Holding a Patch of Leucines and Methionine Between Charges of Both Signs

A binding site that mixes greasy and charged surface poses a double problem: nonpolar side chains must cover the greasy parts, while polar ones must answer the charges around them. The target here, a PTS EIIA type-2 domain-containing protein from Streptomyces, presents such a site, and the binder is an antibody Fv with a heavy chain (HC) and a light chain (LC). The structures are models, and each effect on binding comes from calculation; nothing was measured. Residues are numbered sequentially along each chain.

Target sequence: MLSGYLTEETVSVRLGAGDKEGAIHEMARLLARSGKVADVDELVATALRREEQGTTGLGEEIAIPHAKTDAVTAPVVGFARSAEGIEWGSLDGTRAKLVFMIAVPEAAAGDEHLRILALLSRKLMDTGFRERLTAAADESAVLGVLREVG

Starting design, HC and LC: VH: QVQLLESGGKLVKPGGSLRLSCAASGFTKSDPHSIWIRQAPGKGLEWISYINNYDGFKIYADSLMGRFTISRDNAKNSLYLQMNSLRTEDTAVYYCARYEQKKKKKKRPGYQIDHWGQGTLVTVSS VL: DIVMTQSPLSLPVTPGEPASISCRSSQSSPRKYRSRRYEWYLQKPGQSPQLLIYLGDNRASGVPDRFSGSGSGTDFTLKISRVEAEDAGVYYCMQRLLFLSTFGGGTKVEIK

Predicted structure:
Amino acid sequence: MLSGYLTEETVSVRLGAGDKEGAIHEMARLLARSGKVADVDELVATALRREEQGTTGLGEEIAIPHAKTDAVTAPVVGFARSAEGIEWGSLDGTRAKLVFMIAVPEAAAGDEHLRILALLSRKLMDTGFRERLTAAADESAVLGVLREVG
Amino acid sequence: QVQLLESGGKLVKPGGSLRLSCAASGFTKSDPHSIWIRQAPGKGLEWISYINNYDGFKIYADSLMGRFTISRDNAKNSLYLQMNSLRTEDTAVYYCARYEQKKKKKKRPGYQIDHWGQGTLVTVSS
Amino acid sequence: DIVMTQSPLSLPVTPGEPASISCRSSQSSPRKYRSRRYEWYLQKPGQSPQLLIYLGDNRASGVPDRFSGSGSGTDFTLKISRVEAEDAGVYYCMQRLLFLSTFGGGTKVEIK
């Protein structure tokens, strides 16, 4: 269940960063509020190395940077919303306004972060779901929408 | 010369299992995205599943989840489809294909399916 | 849950005349962006499918100028300005959304 990986502490209705690297840093700090991030700098480095292999921008104004690293002590997911959008190199040319980050420890089951990514990707195909995430007034309302995943 | 070659198609009884292979050659760049597509006799194209060669992220068509498993062996430049609990409606020609990233000067790179194998026939019949 | 509805199912055409094939996505909310999520494929008799149009309106390498793609919202069209005998086959539209792909049912173009 996705809701087991998120709390109000890892959700923000305001992503302030103006570019992808800054957004990945901000998302990593957001995840750190969970108490599950032992090394923010290593989490960022791992996510950026993954990004070099191919964009994590899914299109439809969505990005889901992710990492498997012992920089986190347990699986954790974060979400942030950018009003202006962030260039993510998505194939459909859209900027990312809905940004998730998925992080799991190296000891996690071999593809746990990919299962979470697949779950999110399927739900995010629903335009009504995306619209509710965009319109949610605060972090509590966002979390309420995200509890539908899973 | 870019080539994709499927193999492993044969006659199998309902409830059986079969593994298909797809060998790739002649690619000058890393192929980041691989897919399986099938076509039942006299019918249209049906996308089955996707896998990337970065971290192994994979997705399946909803109707096939739990029965089919896509995988890659990057050292052998090979793609696989493990098919279990086969049904007569799985009878089809199975194609492997790849999204190849194209770079354009003023445009973002596009992914499109411009490399298809010739297909391998799977027949599921008593 | 995307369904791609293609029409017509069969299209007999006299050589030299134009042809038009339509495809509609079951998306509940059309996007304002150009129709970057759809592609067109041709399967000639006895052959594997081949890409004609990608990202809505870009011709794939080697595809003649007589082929063009267009669309807005949920409606997509492939046009052939002057059909030639070699254009016979089954045409498929396809929509890709978040790496998930859905093909239309196909349109068989026959040369009269």

In the starting model, HC Tyr54, Asp55 and Phe57 in CDR-H2 met target Arg50, Gln53, Leu117 and Ala118. LC Leu97, Leu98 and Leu100 in CDR-L3 gathered around target Met125, and LC Arg37 in CDR-L1 paired with target Glu60. Every trial replaced two residues together, so each outcome belongs to the pair.

Trial 1 changed two CDR-H2 residues, HC Tyr54 to Asp and HC Phe57 to Trp. The pair was predicted to be strongly deleterious, and the starting design remained the best design so far. Tyr54 had lain against target Gln53 and Gly54, and Phe57 against target Leu117 and Ala118. The model found no reliable placement for either new side chain. One likely factor is that Asp lacks the broad aromatic surface of Tyr.

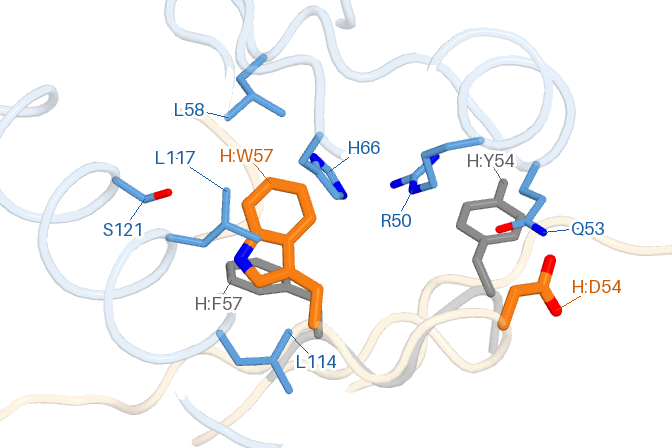
HC Phe57 to Trp and HC Tyr54 to Asp near target Arg50, Gln53, Leu114 and Leu117, with old side chains gray, new ones orange and target residues blue. The close-ups each come from a single predicted structure, whose polar contacts are dashed; only those that persist from model to model count as bonds in the text.

Trial 2 turned to CDR-L3, with LC Leu97 to Ile and LC Leu98 to Arg. Predicted affinity fell sharply, and neither replacement was kept. Leu97 had touched target Glu60 and Met125; Leu98 had reached target Leu58, Glu60, Ser121, Leu124 and Met125. Neither new contact could be read with confidence. A charged Arg is probably a poor match for the nonpolar side chains that Leu98 had covered.

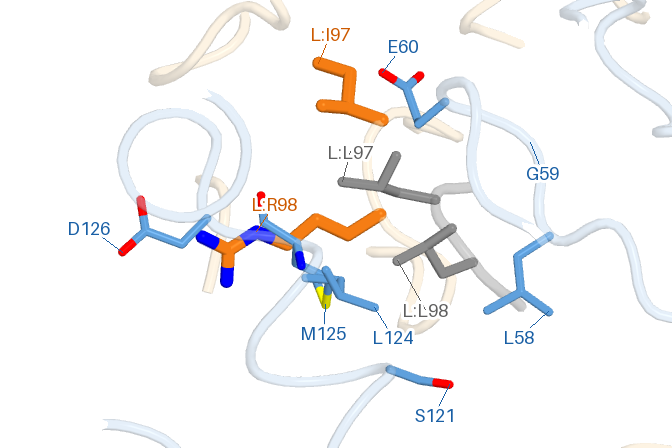
LC Leu98 to Arg and LC Leu97 to Ile, laid onto the earlier design's pose, near target Leu58, Glu60, Leu124 and Met125.

Trial 3 paired HC Phe57 to Met with HC Ile59 to Glu, both in CDR-H2. This was predicted to be very harmful, so the best design so far stood. Phe57 had covered target Leu117 and Ala118, while Ile59 had rested on target Arg122. Glu could in principle attract that Arg, but the model gave no dependable pose in which to see it. The contacts therefore leave the result unexplained.

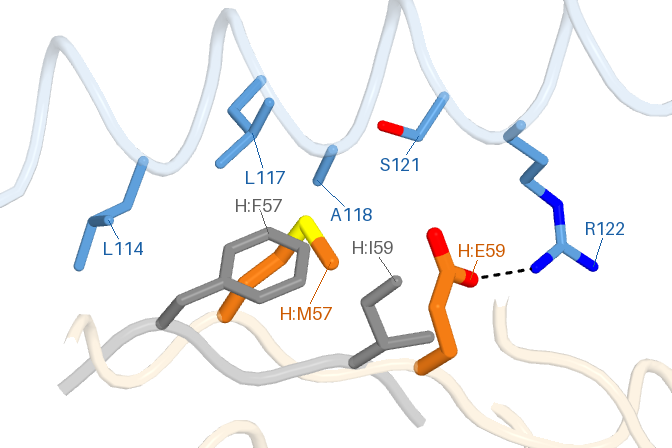
HC Phe57 to Met and HC Ile59 to Glu near target Leu117, Ala118 and Arg122.

Trial 4 combined HC Tyr54 to Leu with LC Leu98 to Gln. The outcome was again strongly deleterious by prediction, and both original residues stayed. The aromatic contact with target Gln53 and Gly54 and the nonpolar contact around target Leu124 and Met125 were both put at risk, and no trustworthy pose replaced them. Gln is polar, which may suit that greasy surface less well than Leu.

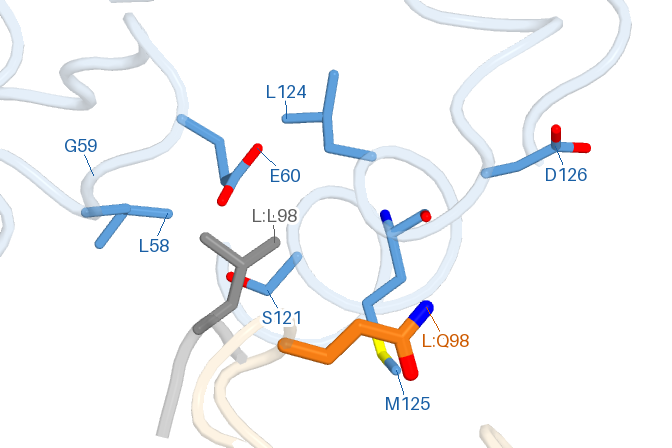
LC Leu98 to Gln, laid onto the earlier design's pose, near target Leu58, Glu60, Leu124 and Met125.

Trial 5 made the replacements HC Phe57 to Tyr and LC Leu97 to Trp. Predicted affinity dropped by a large margin, and the pair was set aside. Tyr keeps the aromatic ring of Phe but adds a polar hydroxyl where target Leu117 and Ala118 had been covered; Trp is much larger than the Leu that had touched target Glu60 and Met125. Either difference might matter, but the uncertain model cannot say which.

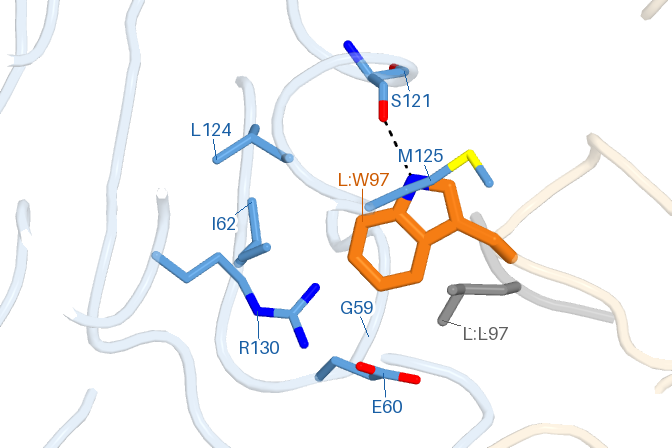
LC Leu97 to Trp near target Glu60, Leu124 and Met125.

Trial 6 changed LC Arg37 to Tyr in CDR-L1 and LC Leu98 to Arg in CDR-L3. It was predicted to be severely harmful, leaving the best design so far untouched. Arg37 had formed a salt bridge with target Glu60, and Leu98 had filled the space near target Leu58, Leu124 and Met125. No firm new contacts emerged. As in trial 2, a charge set against nonpolar side chains is a plausible part of the cause.

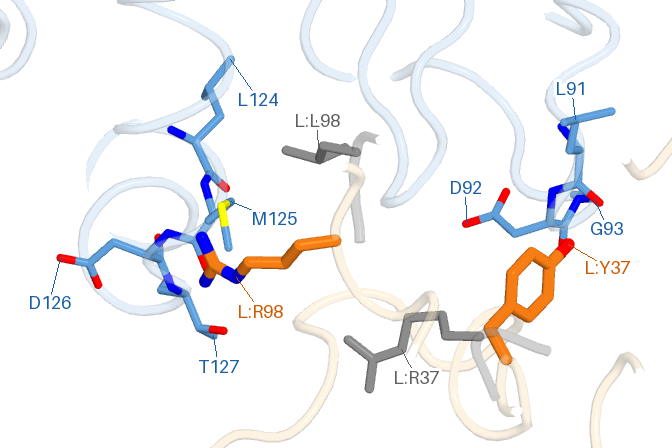
LC Leu98 to Arg and LC Arg37 to Tyr, laid onto the earlier design's pose, near target Leu91, Asp92, Leu124 and Met125.

Trial 7 joined HC Tyr111 to Leu in CDR-H3 with LC Leu98 to Met. The pair was predicted to be beneficial and became the best design so far. Leu111 still lay against target Leu91, as Tyr had. Met98 kept target Leu58, Glu60, Leu124 and Met125, losing only Ser121, and LC Arg37 added packing on target Glu60. Met is nonpolar like Leu, which probably helped it keep most of these contacts.

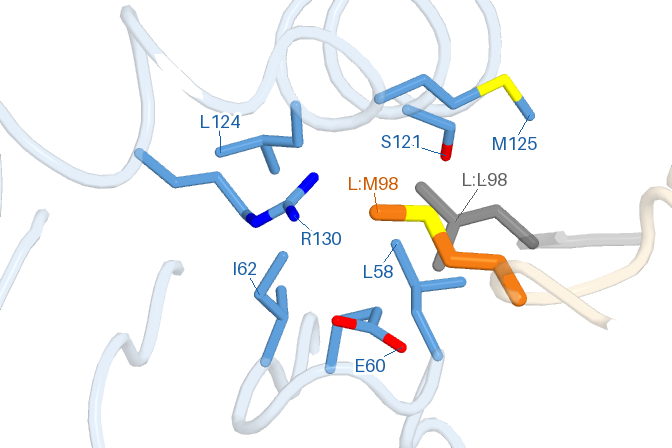
LC Leu98 to Met near target Leu58, Glu60, Leu124 and Met125.

Trial 8 replaced HC Arg108 with Val in CDR-H3 and LC Arg37 with Gln. Predicted affinity rose, and both replacements were carried forward. Residue 108 had no lasting target contact before or after. At position 37, a hydrogen bond to target Glu60 took the place of the salt bridge and packing. Elsewhere HC Tyr54 gained target Arg50 and HC Pro109 gained target Leu91, while LC Phe99 lost Leu91. Gln, though uncharged, can still hydrogen-bond to an acid, which may be why the link to Glu60 survived.

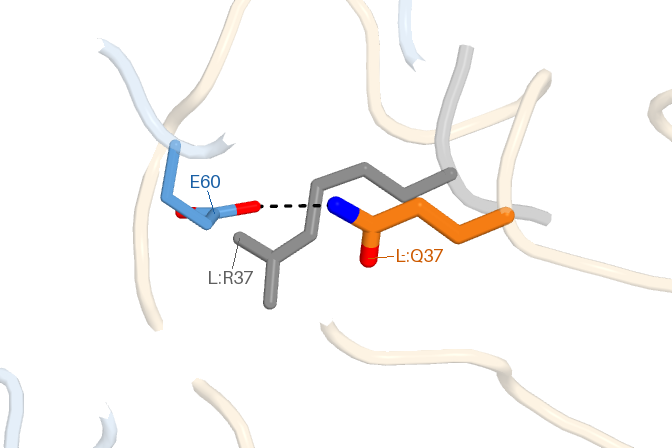
LC Arg37 to Gln beside target Glu60.

Trial 9 tested HC Tyr54 to Glu and HC Gly110 to Phe, the latter in CDR-H3. It was predicted to be highly deleterious, and neither was retained. Tyr54 had packed on target Arg50, Gln53 and Gly54; Glu only grazed Gln53. The backbone hydrogen bond between Gly110 and target Leu91 disappeared, as did HC Asp55's hydrogen bond to target His66. New packing by HC Met65 on target Arg122 and LC Phe99 on target Leu91 evidently did not compensate. Losing the aromatic ring at 54 likely contributed.

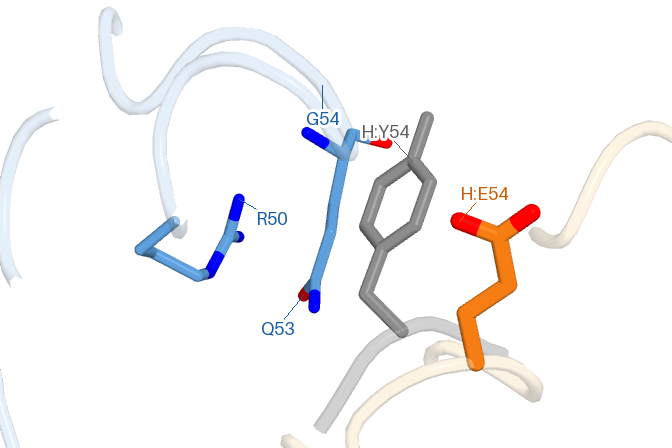
HC Tyr54 to Glu near target Arg50, Gln53 and Gly54.

Trial 10 brought together HC Tyr54 to Val and LC Arg31 to Tyr. Predicted affinity fell plainly, though not drastically, and the best design so far was unchanged. Val54 kept target Gln53 but lost Arg50 and Gly54, probably because it is smaller than Tyr. Tyr31 gained packing on target Glu60, where Arg31 had made no stable contact. Against that, HC Pro109 lost target Leu91 and LC Gln27 lost its hydrogen bond to target Thr127.

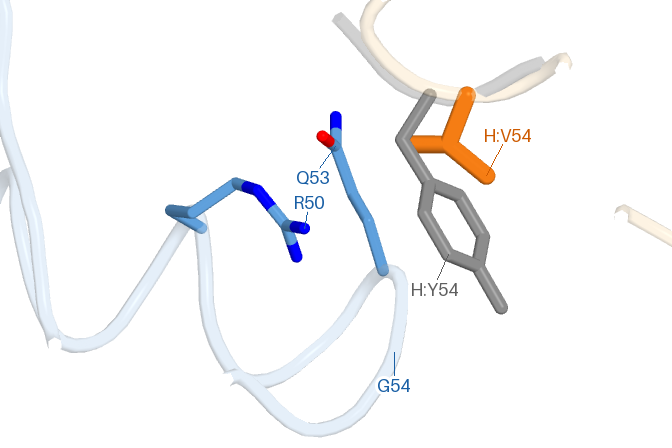
HC Tyr54 to Val near target Arg50, Gln53 and Gly54.

Trial 11 put Leu at two heavy-chain positions, HC Asp55 to Leu and HC Gly110 to Leu. The pair was predicted to be extremely harmful and was dropped. Asp55 had formed a salt bridge with target Arg50 and a hydrogen bond to target His66, besides packing on target Leu114. Leu can form neither polar link, a probable reason for the fall. Gly110's backbone hydrogen bond with target Leu91 was also in play, but the new pose was too uncertain to judge it.

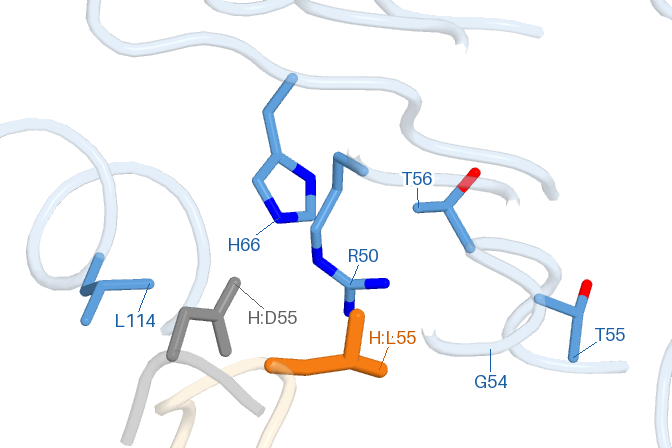
HC Asp55 to Leu, laid onto the earlier design's pose, near target Arg50, His66 and Leu114.

Trial 12 exchanged HC Pro109 for Ile and LC Leu100 for Val. This was predicted to be helpful, and the pair joined the best design so far. Pro109 had packed on target Leu91, whereas Ile109 only skimmed target Asp92. HC Val108 and LC Phe99 now covered Leu91 instead, and Val100 still packed on target Met125. HC Asp55 lost its packing on target Leu114. The gain may reflect the extra nonpolar cover over Leu91.

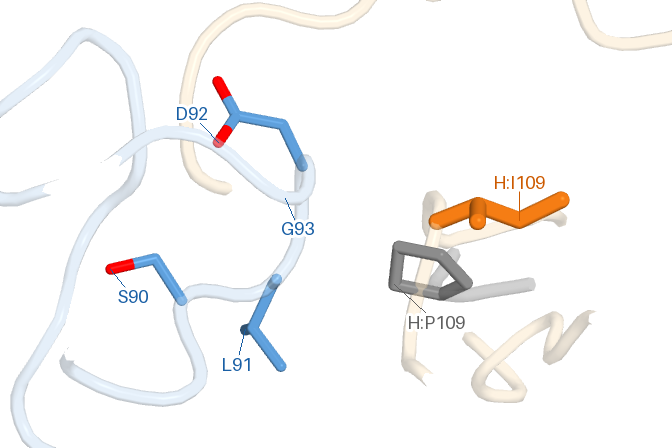
HC Pro109 to Ile near target Leu91, Asp92 and Gly93.

Trial 13 set HC Tyr54 to Asp alongside LC Tyr33 to Glu in CDR-L1. It was predicted to be deleterious, and the earlier residues were kept. Asp54 scarcely met target Gln53, and Glu33 lost the packing that Tyr33 had made on target Glu61. The hydrogen bonds from HC Asp55 to target His66 and from LC Gln27 to the backbone of target Met125 were lost too. Placing one acid near another would be expected to repel.

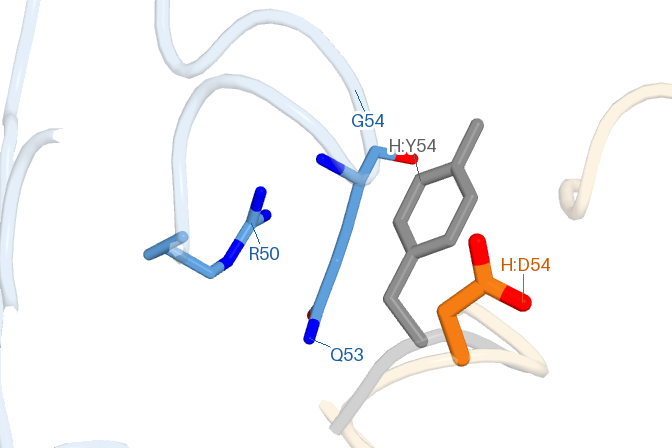
HC Tyr54 to Asp near target Arg50, Gln53 and Gly54.

Trial 14 introduced HC Tyr54 to Arg and LC Tyr33 to Asp. Predicted affinity declined, and nothing was carried forward. Arg54 packed on target Gln53 and hydrogen-bonded to its backbone, but lost target Arg50 and Gly54; like charges may explain the loss of Arg50. Asp33 had no stable contact with target Glu61. The same two hydrogen bonds, to His66 and the Met125 backbone, vanished again.

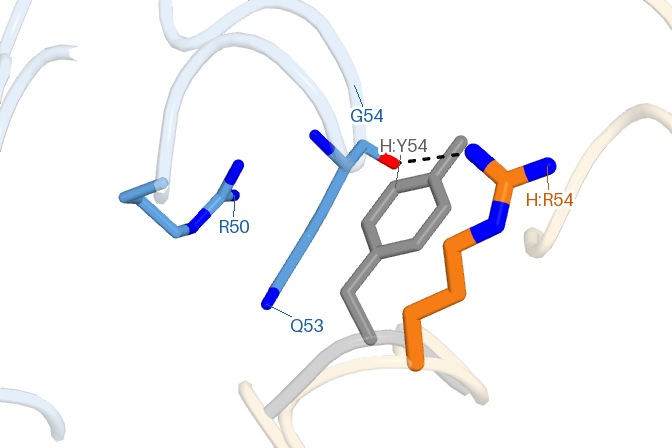
HC Tyr54 to Arg near target Arg50, Gln53 and Gly54.

Trial 15 matched HC Tyr54 to Ile with HC Gly110 to Gln. The prediction was harmful, and the best design so far held. Ile54 kept target Arg50 and Gln53 but lost Gly54, perhaps because it lacks Tyr's larger aromatic surface. Gln110 touched target Leu91 only marginally, much as Gly110 had, and lost its slight contact with Asp92. LC Gln27 again lost its hydrogen bond to the Met125 backbone.

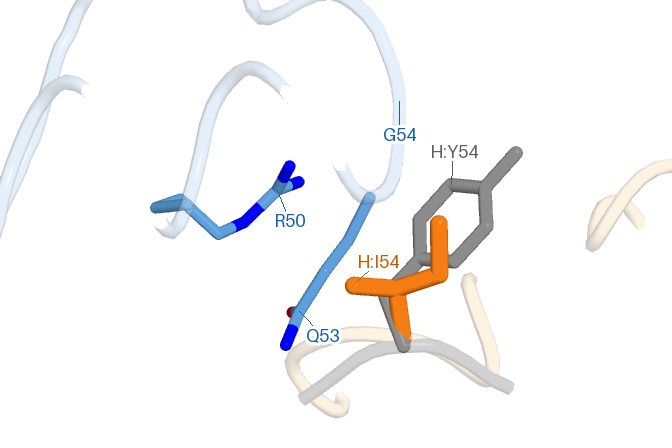
HC Tyr54 to Ile near target Arg50, Gln53 and Gly54.

The overall best was therefore the design from trial 12, with HC Val108, Ile109 and Leu111 and LC Gln37, Met98 and Val100. Its predicted affinity was far above that of the starting design.

Final design, HC and LC: VH: QVQLLESGGKLVKPGGSLRLSCAASGFTKSDPHSIWIRQAPGKGLEWISYINNYDGFKIYADSLMGRFTISRDNAKNSLYLQMNSLRTEDTAVYYCARYEQKKKKKKVIGLQIDHWGQGTLVTVSS VL: DIVMTQSPLSLPVTPGEPASISCRSSQSSPRKYRSRQYEWYLQKPGQSPQLLIYLGDNRASGVPDRFSGSGSGTDFTLKISRVEAEDAGVYYCMQRLMFVSTFGGGTKVEIK

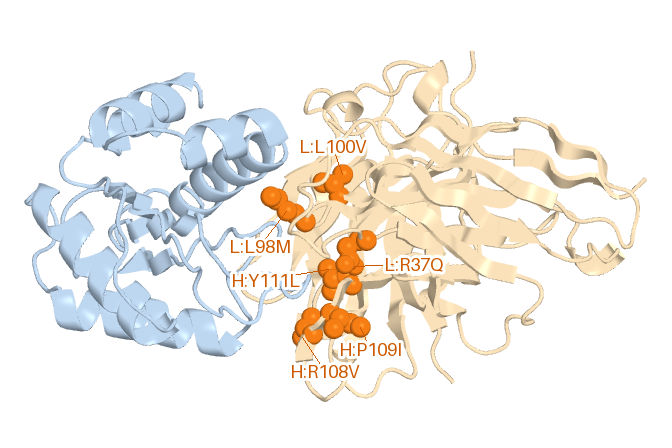
The whole final complex, with the target pale blue, the binder pale orange and the side chains that differ from the start shown as orange spheres.

For this target, the predictions favor an aromatic Tyr at HC 54, over target Arg50, Gln53 and Gly54: acidic, basic and aliphatic replacements all came in losing pairs. They favor Phe at HC 57, against target Leu117 and Ala118, since Trp, Met and Tyr fared no better, and an acid at HC 55 to pair with target Arg50 and reach His66. HC Asp62 and LC Asp1 likewise answer target Arg122 in the final model, though neither was varied.

Around target Met125, LC 97, 98 and 100 call for nonpolar side chains. Met at 98 and Val at 100 came in winning pairs; Arg and Gln at 98, and Ile and Trp at 97, came only in losing ones. Target Leu91 wants nonpolar cover, supplied by HC Val108 and Leu111 with LC Phe99. At LC 37, Gln can serve target Glu60 without a full charge. The choices to avoid are acids at LC 33, near target Glu61, and side chains in place of HC Gly110. Because replacements were always made in pairs, these remain leanings of the predictions rather than proven rules for single positions.